Side-chain preferences at an antibody interface with a Moraxella diphosphokinase

The starting design is an antibody Fv modelled across the helices and an adjoining strand and loop of 2-amino-4-hydroxy-6-hydroxymethyldihydropteridine diphosphokinase from Moraxella. All structures and effects described here are computed, and none has been confirmed by experiment.

Target sequence: MIHQYIIALGSNHDSQMSFKIALDELKSWGDVDLSSVIIGKDFTGKTELIYHNAVMMIKLYKPMNYDKFNGVLKNIETQCGREQNNLKKDSLKKVAILKVPMDLDILAYYENDEWCIIKKRLPFKNHEKTGLIEIAPFLLMKPYS

Starting design: VH: QVQLQESGPGLVKPSETLSLTCTVSGFSVSSHPWHWVRQAPGKGLEWLGVIYPNGYTKYNTPFTSRLTISVDTSKNQFSLKLSSVTAADTAVYYCARSTSSDKQHWGQGTLVTVSS VL: EIVLTQSPDFQSVTPKEKVTITCRASQSVLVLLHWYQQKPDQSPKLLIKHAYTLLSGIPSRFSGSGSGTDFTLTINSLEAEDAATYYCQQNLLRLLTFGQGTKLEIK

Backbone model:
Amino acid sequence: MIHQYIIALGSNHDSQMSFKIALDELKSWGDVDLSSVIIGKDFTGKTELIYHNAVMMIKLYKPMNYDKFNGVLKNIETQCGREQNNLKKDSLKKVAILKVPMDLDILAYYENDEWCIIKKRLPFKNHEKTGLIEIAPFLLMKPYS
Amino acid sequence: QVQLQESGPGLVKPSETLSLTCTVSGFSVSSHPWHWVRQAPGKGLEWLGVIYPNGYTKYNTPFTSRLTISVDTSKNQFSLKLSSVTAADTAVYYCARSTSSDKQHWGQGTLVTVSS
Amino acid sequence: EIVLTQSPDFQSVTPKEKVTITCRASQSVLVLLHWYQQKPDQSPKLLIKHAYTLLSGIPSRFSGSGSGTDFTLTINSLEAEDAATYYCQQNLLRLLTFGQGTKLEIK
């Protein structure tokens, strides 16, 4: 039974609205703790859009396995894109612009009295480390063997 | 129960270094970010800086040349040194745990007076 | 630098009345705006995190609202013990700033 998750948030489009939607939705599922936000250029270098990145810890009111919680996160991502697309439906002539209203990615979960890191997310990106040092620094000290 | 207590001289002469220590009990100094905040008499709160568990520090811009924050894990303490002080540095100094947690904790504050 | 400007600087208020304090940021801080209460000769106390999330143990007469640049702290029915100075604080870029404060006194 999983009651706690650590997730990464990333947005390069309408970040004020996207963070508000994500925070509002996630607070309905649990008690949230959000790190400071990092503002910077795209990690991949594929766009000139500015990213807002943060890390969140959530303690769910009711336990939820990985697949179900990931489904909740994907629905919130769609809501962020759906709500913003209602304003600019036909502005898709975006040859070099990769808009990301909100990315929500699970970094770790707490199960059986230990934190389990999602191995495919390692090594943590710099913006993820910055958020983690604020709210879950023990994940940065956890041995990787 | 997390408790924070500032300690250090209450009087510092101009041009000298103000040095304060925050003793943390009930919690490991290595587990969260720690802040220094000050308040001049009758004035508002002014953030000075933060130290993170990995030793990284971030200072408010006016203080980057004068301020040092450090951690002593063996004593479960973190400290502040502010060099070249003037009367404008007279304030109540607070140590505090990170502001992003429901369990935010502040010390009682200690008045430091800068006077000849 | 992100500057937080509170309004009003000072307000004298009758118990049981509604009090509204505003905080304006010089640029968007998303929802990373927090409210503190400081009573005379005491350390600051966090009341509200993330614009509108009330901390455990804080009376429900306190509420917060806003996002981006304009934020409000509301006390719906002022109690005598609410006489204090209130500060907004932001942490968007890991450089924390406080508003200048709003002092509430009881008439």

Numbering runs sequentially along each chain and follows no antibody scheme. Light-chain Leu30 lies against target Gln16, Phe19, Val37 and His52, while light-chain Asn91 and Leu92 hydrogen-bond to the target loop at Ser36 and Val37. Heavy-chain Pro33, Tyr52, Pro53 and Asn54 gather around the helical target residues Ile133, Glu134 and Pro137. Each mutant is compared with its parent, the best design up to that point.

Tryptophan in place of heavy-chain Pro53, in CDR-H2, is predicted to be strongly deleterious. The proline rests against target Ile133 and Pro137, whereas the mutant cannot be placed reliably. The indole may be too bulky, or the loop may need the rigidity of proline.

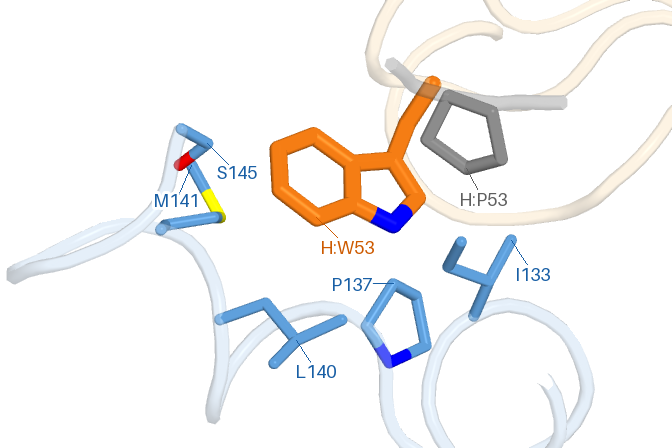
Tryptophan in place of heavy-chain Pro53, with the old side chain gray, the new one orange and target residues, including Ile133 and Pro137, blue. These views use one predicted model apiece and draw its polar contacts as dashes; only those that persist from model to model count as bonds in the text.

Phenylalanine in place of light-chain Leu30, in CDR-L1, is expected to enhance affinity. The ring keeps the contacts of leucine and also reaches target Ser15, which suggests that it better fills the space beside target Phe19 and His52. Elsewhere, light-chain Lys49 gains a salt bridge to target Asp31, and light-chain Ser67 meets target Lys20. This mutant becomes the parent.

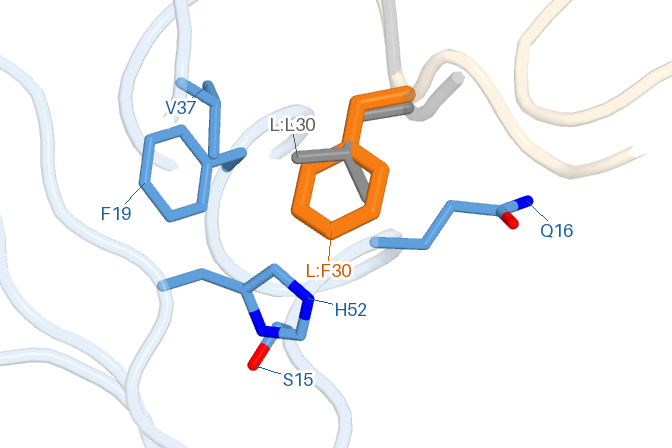
Phenylalanine in place of light-chain Leu30, with target Ser15, Gln16, Phe19, Val37 and His52.

A mutant with histidine in place of heavy-chain Ser100, serine in place of light-chain Phe30 and glutamine in place of light-chain Asn91 is expected to reduce affinity sharply. In the parent, these positions respectively graze target Asp33, cover the patch around target Phe19 and hydrogen-bond to target Ser36. No dependable arrangement emerges for the mutant, and the loss cannot be assigned to one edit.

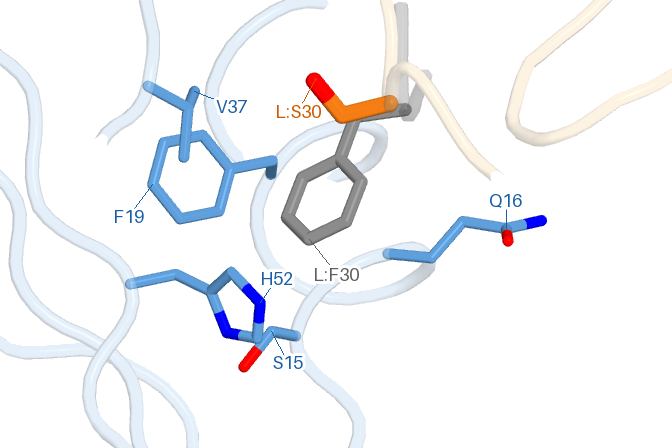
Serine in place of light-chain Phe30, overlaid on the parent's pose, with target Gln16, Phe19 and His52.

Combining glycine in place of heavy-chain Ser100, aspartate in place of light-chain Ser28 and proline in place of light-chain Leu92 is predicted to be highly deleterious. The glycine only skims target Asp31 and Val32, the aspartate loses serine's hydrogen bond to target Gln16, and the proline gives up leucine's contact with target Val37. The antibody shifts, taking heavy-chain Tyr52 and Pro53 from target Ile133 toward Phe138. Glycine and proline both alter backbone flexibility, which may contribute.

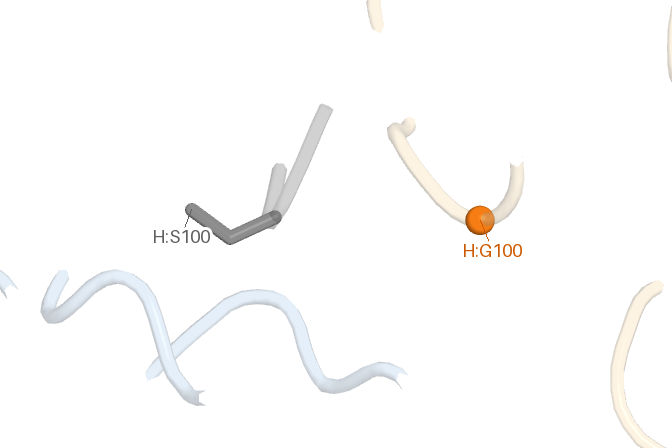
Glycine in place of heavy-chain Ser100, with the parent overlaid on the mutant's pose.

With histidine in place of light-chain Phe30, a large drop in affinity is expected. The parent's fit around target Phe19 gives way to an uncertain placement. Histidine is aromatic but smaller and more polar, so this patch probably needs the hydrophobic surface that leucine and phenylalanine offer.

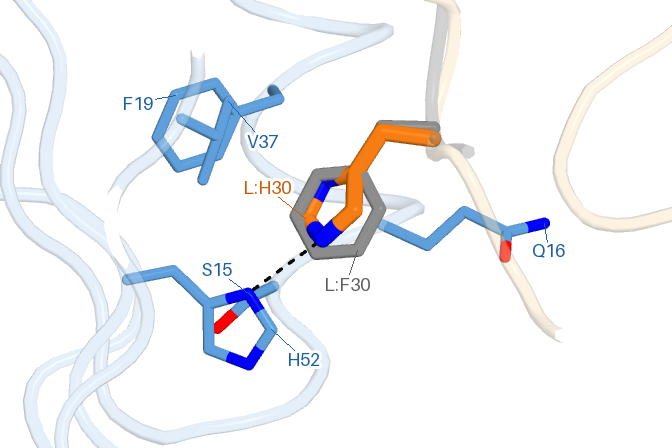
Histidine in place of light-chain Phe30, with target Gln16, Phe19, Val37 and His52.

Leucine in place of heavy-chain Asn54, in CDR-H2, is predicted to be deleterious. Asparagine lies against target Ile133, but leucine only brushes target Met141, and heavy-chain Pro53 also loses touch with that isoleucine. A hydrophobic neighbour on the target thus need not favor a hydrophobic replacement.

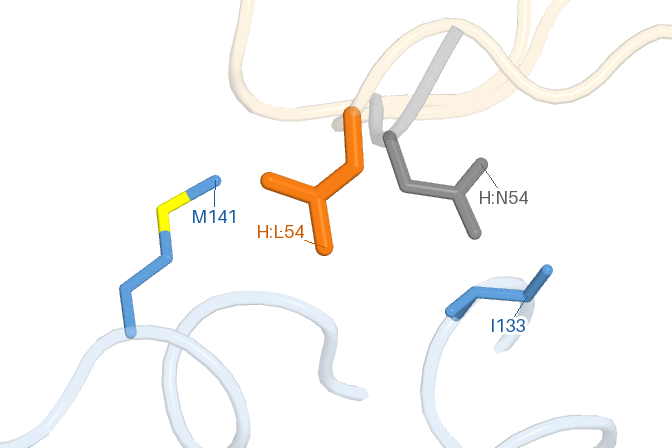
Leucine in place of heavy-chain Asn54, with target Ile133 and Met141.

Aspartate in place of heavy-chain Asn54 is predicted to be beneficial. Nearly identical to asparagine in shape, it preserves the contact with target Ile133. Across the interface, a backbone hydrogen bond with target Val37 passes from light-chain Leu93, which holds it in the parent, to light-chain Leu92. The contacts do not explain why the added charge would help. The edit is carried forward.

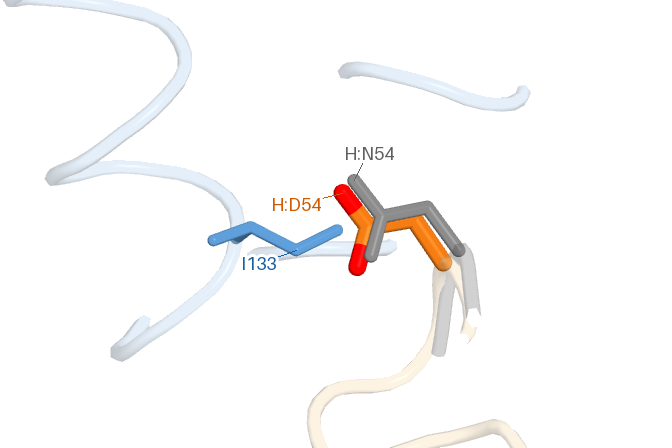
Aspartate in place of heavy-chain Asn54, with target Ile133.

Alanine in place of the new heavy-chain Asp54 is expected to reduce affinity greatly. The contact with target Ile133 disappears, and the backbone bond to target Val37 returns to light-chain Leu93. Taken with the leucine result, this suggests that the position needs the shape and polarity shared by aspartate and asparagine.

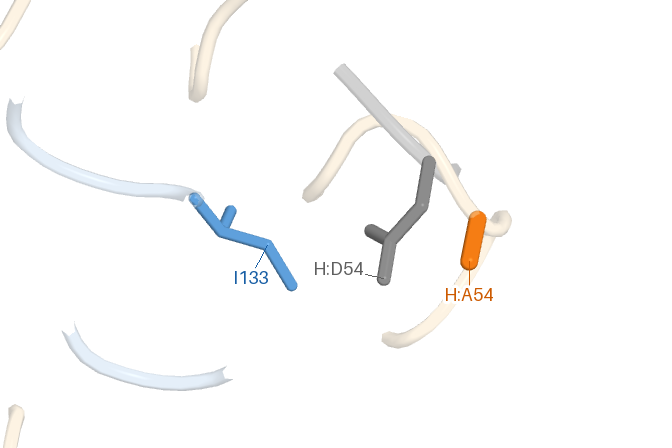
Alanine in place of heavy-chain Asp54, with target Ile133.

Methionine in place of light-chain Phe30, together with arginine in place of both light-chain Leu32 and Asn91, is predicted to be severely deleterious. In the parent, the phenylalanine covers target Phe19, the leucine meets target Leu34 and Val37, and the asparagine's backbone bonds to target Ser36. The mutant has no reliable orientation. Long, charged arginines may suit this largely hydrophobic surface poorly, although no edit is tested alone.

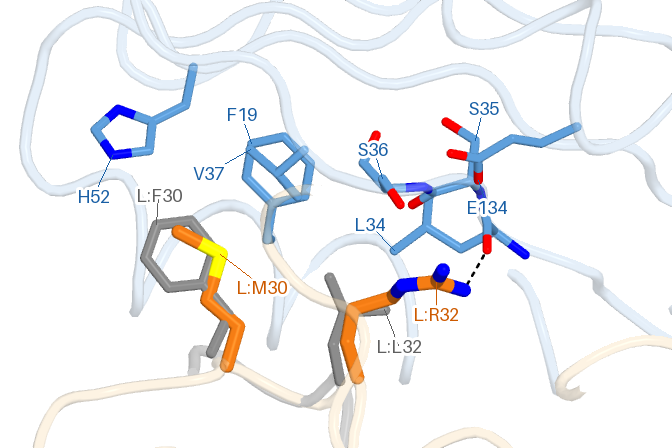
Methionine and arginine in place of light-chain Phe30 and Leu32, with target Phe19, Leu34, Ser36 and Val37.

For glutamate in place of light-chain Asn91, in CDR-L3, the prediction is a large loss of affinity. The parent's backbone hydrogen-bonds to target Ser36 here, while the mutant's placement is too uncertain to assign contacts. A longer, charged side chain may be hard to accommodate so close to the target loop.

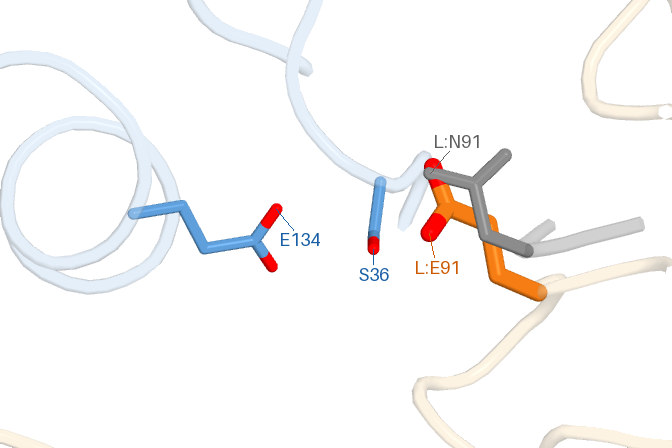
Glutamate in place of light-chain Asn91, with target Ser36 and Glu134.

A mutant with asparagine in place of heavy-chain Asp54, serine in place of light-chain Tyr52 and glycine in place of light-chain Arg94 is expected to enhance affinity. The restored asparagine still touches target Ile133. In CDR-L2, tyrosine's packing against target Asp24 and Lys27 and its hydrogen bond to the former give way to a serine hydrogen bond with the lysine. Arginine's contact with target Thr130 is lost, and glycine merely grazes target Ser36. Light-chain Thr53 and Asn91 also lose their hydrogen bonds to target Lys27 and Ser36, respectively. These changes do not readily explain the gain, which belongs to the combination, and all three edits pass into the new parent.

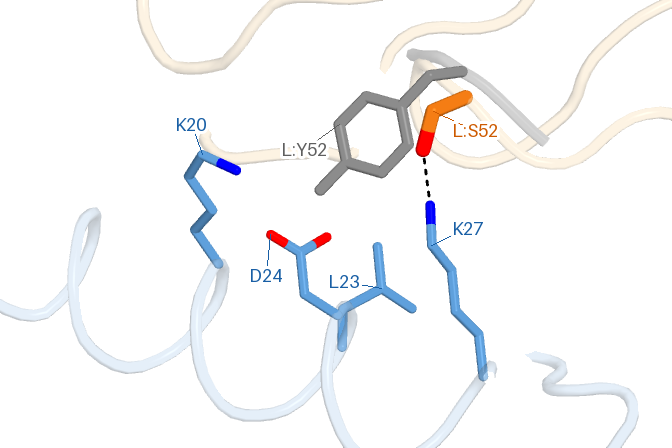
Serine in place of light-chain Tyr52, with target Lys20, Leu23, Asp24 and Lys27.

Phenylalanine in place of heavy-chain Tyr52 is predicted to be neutral. Either ring lies against target Ile133 and Glu134, so the hydroxyl appears dispensable. The parent keeps its tyrosine.

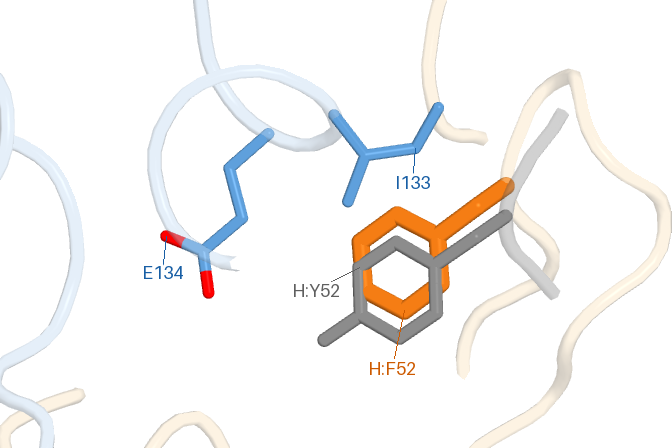
Phenylalanine in place of heavy-chain Tyr52, with target Ile133 and Glu134.

Serine, glutamine and glycine in place of light-chain Phe30, Val31 and Leu93, respectively, are together expected to reduce affinity markedly. Serine makes only glancing contact with target Phe19 and Leu23, and glycine loses leucine's hold on target Ile39. Glutamine keeps valine's contact with target Leu23 and adds hydrogen bonds to target Asp24 and Lys27. Heavy-chain Asp102 gains a salt bridge to target Lys59, but light-chain Leu92 loses its backbone bond to target Val37. The new polar contacts apparently cannot make up for what is lost.

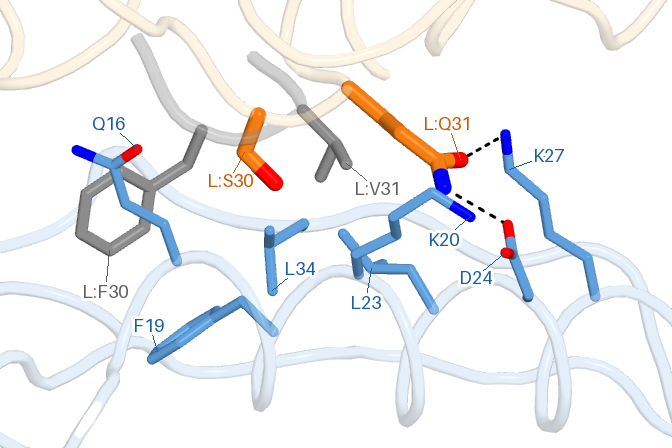
Serine and glutamine in place of light-chain Phe30 and Val31, with target Phe19, Leu23, Asp24 and Lys27.

Glutamine in place of light-chain Thr53, in CDR-L2, leaves predicted affinity essentially unchanged. Where threonine scarcely reaches target Lys27, the longer glutamine rests on target Val32 and hydrogen-bonds to its backbone. Heavy-chain Ser101 also gains a hydrogen bond to target Asp33. The cost of removing water from these polar groups may offset the new bonds, and the edit is not retained.

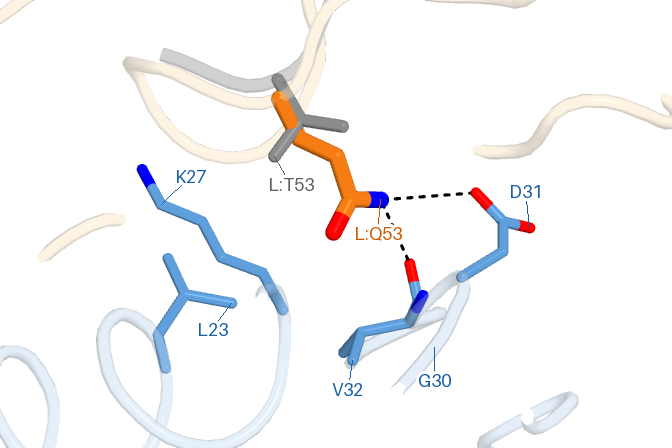
Glutamine in place of light-chain Thr53, with target Lys27, Asp31 and Val32.

The best design overall differs from the start by phenylalanine in place of light-chain Leu30, serine in place of light-chain Tyr52 and glycine in place of light-chain Arg94. Its interface is modelled with confidence, and it is predicted to be far better than the starting design.

Final design: VH: QVQLQESGPGLVKPSETLSLTCTVSGFSVSSHPWHWVRQAPGKGLEWLGVIYPNGYTKYNTPFTSRLTISVDTSKNQFSLKLSSVTAADTAVYYCARSTSSDKQHWGQGTLVTVSS VL: EIVLTQSPDFQSVTPKEKVTITCRASQSVFVLLHWYQQKPDQSPKLLIKHASTLLSGIPSRFSGSGSGTDFTLTINSLEAEDAATYYCQQNLLGLLTFGQGTKLEIK

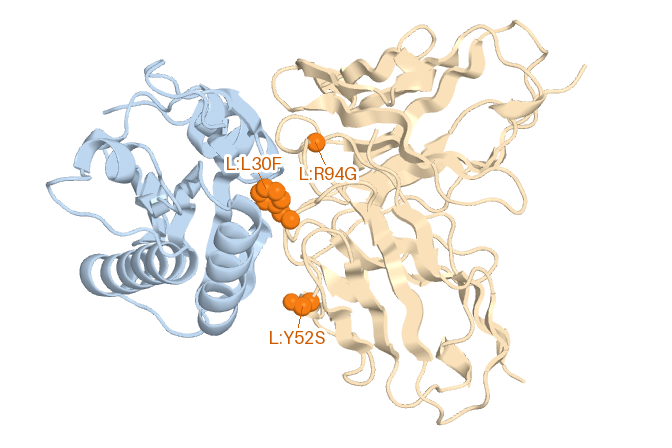
The final complex, with the target pale blue, the antibody pale orange and side chains that differ from the start as orange spheres.

Against this target, the predictions favor a large hydrophobic side chain at light-chain position 30, beside target Phe19 and His52, with phenylalanine the best of those tried. Light-chain Val31, Leu32, Leu92 and Leu93 extend the nonpolar contact over target Leu23, Leu34, Val37 and Ile39, supported by a backbone hydrogen bond to target Val37 and salt bridges from light-chain Lys49 to target Asp31 and Asp33. Small residues at light-chain positions 52 and 94 are favored, though only as part of a combination. Around target Ile133, the preferred heavy-chain residues are tyrosine or phenylalanine at 52, proline at 53, and aspartate or asparagine at 54. The predictions disfavor polar residues at light-chain 30, glutamate at light-chain 91, tryptophan at heavy-chain 53, leucine or alanine at heavy-chain 54, and combinations that trade the central hydrophobic packing for polar contacts.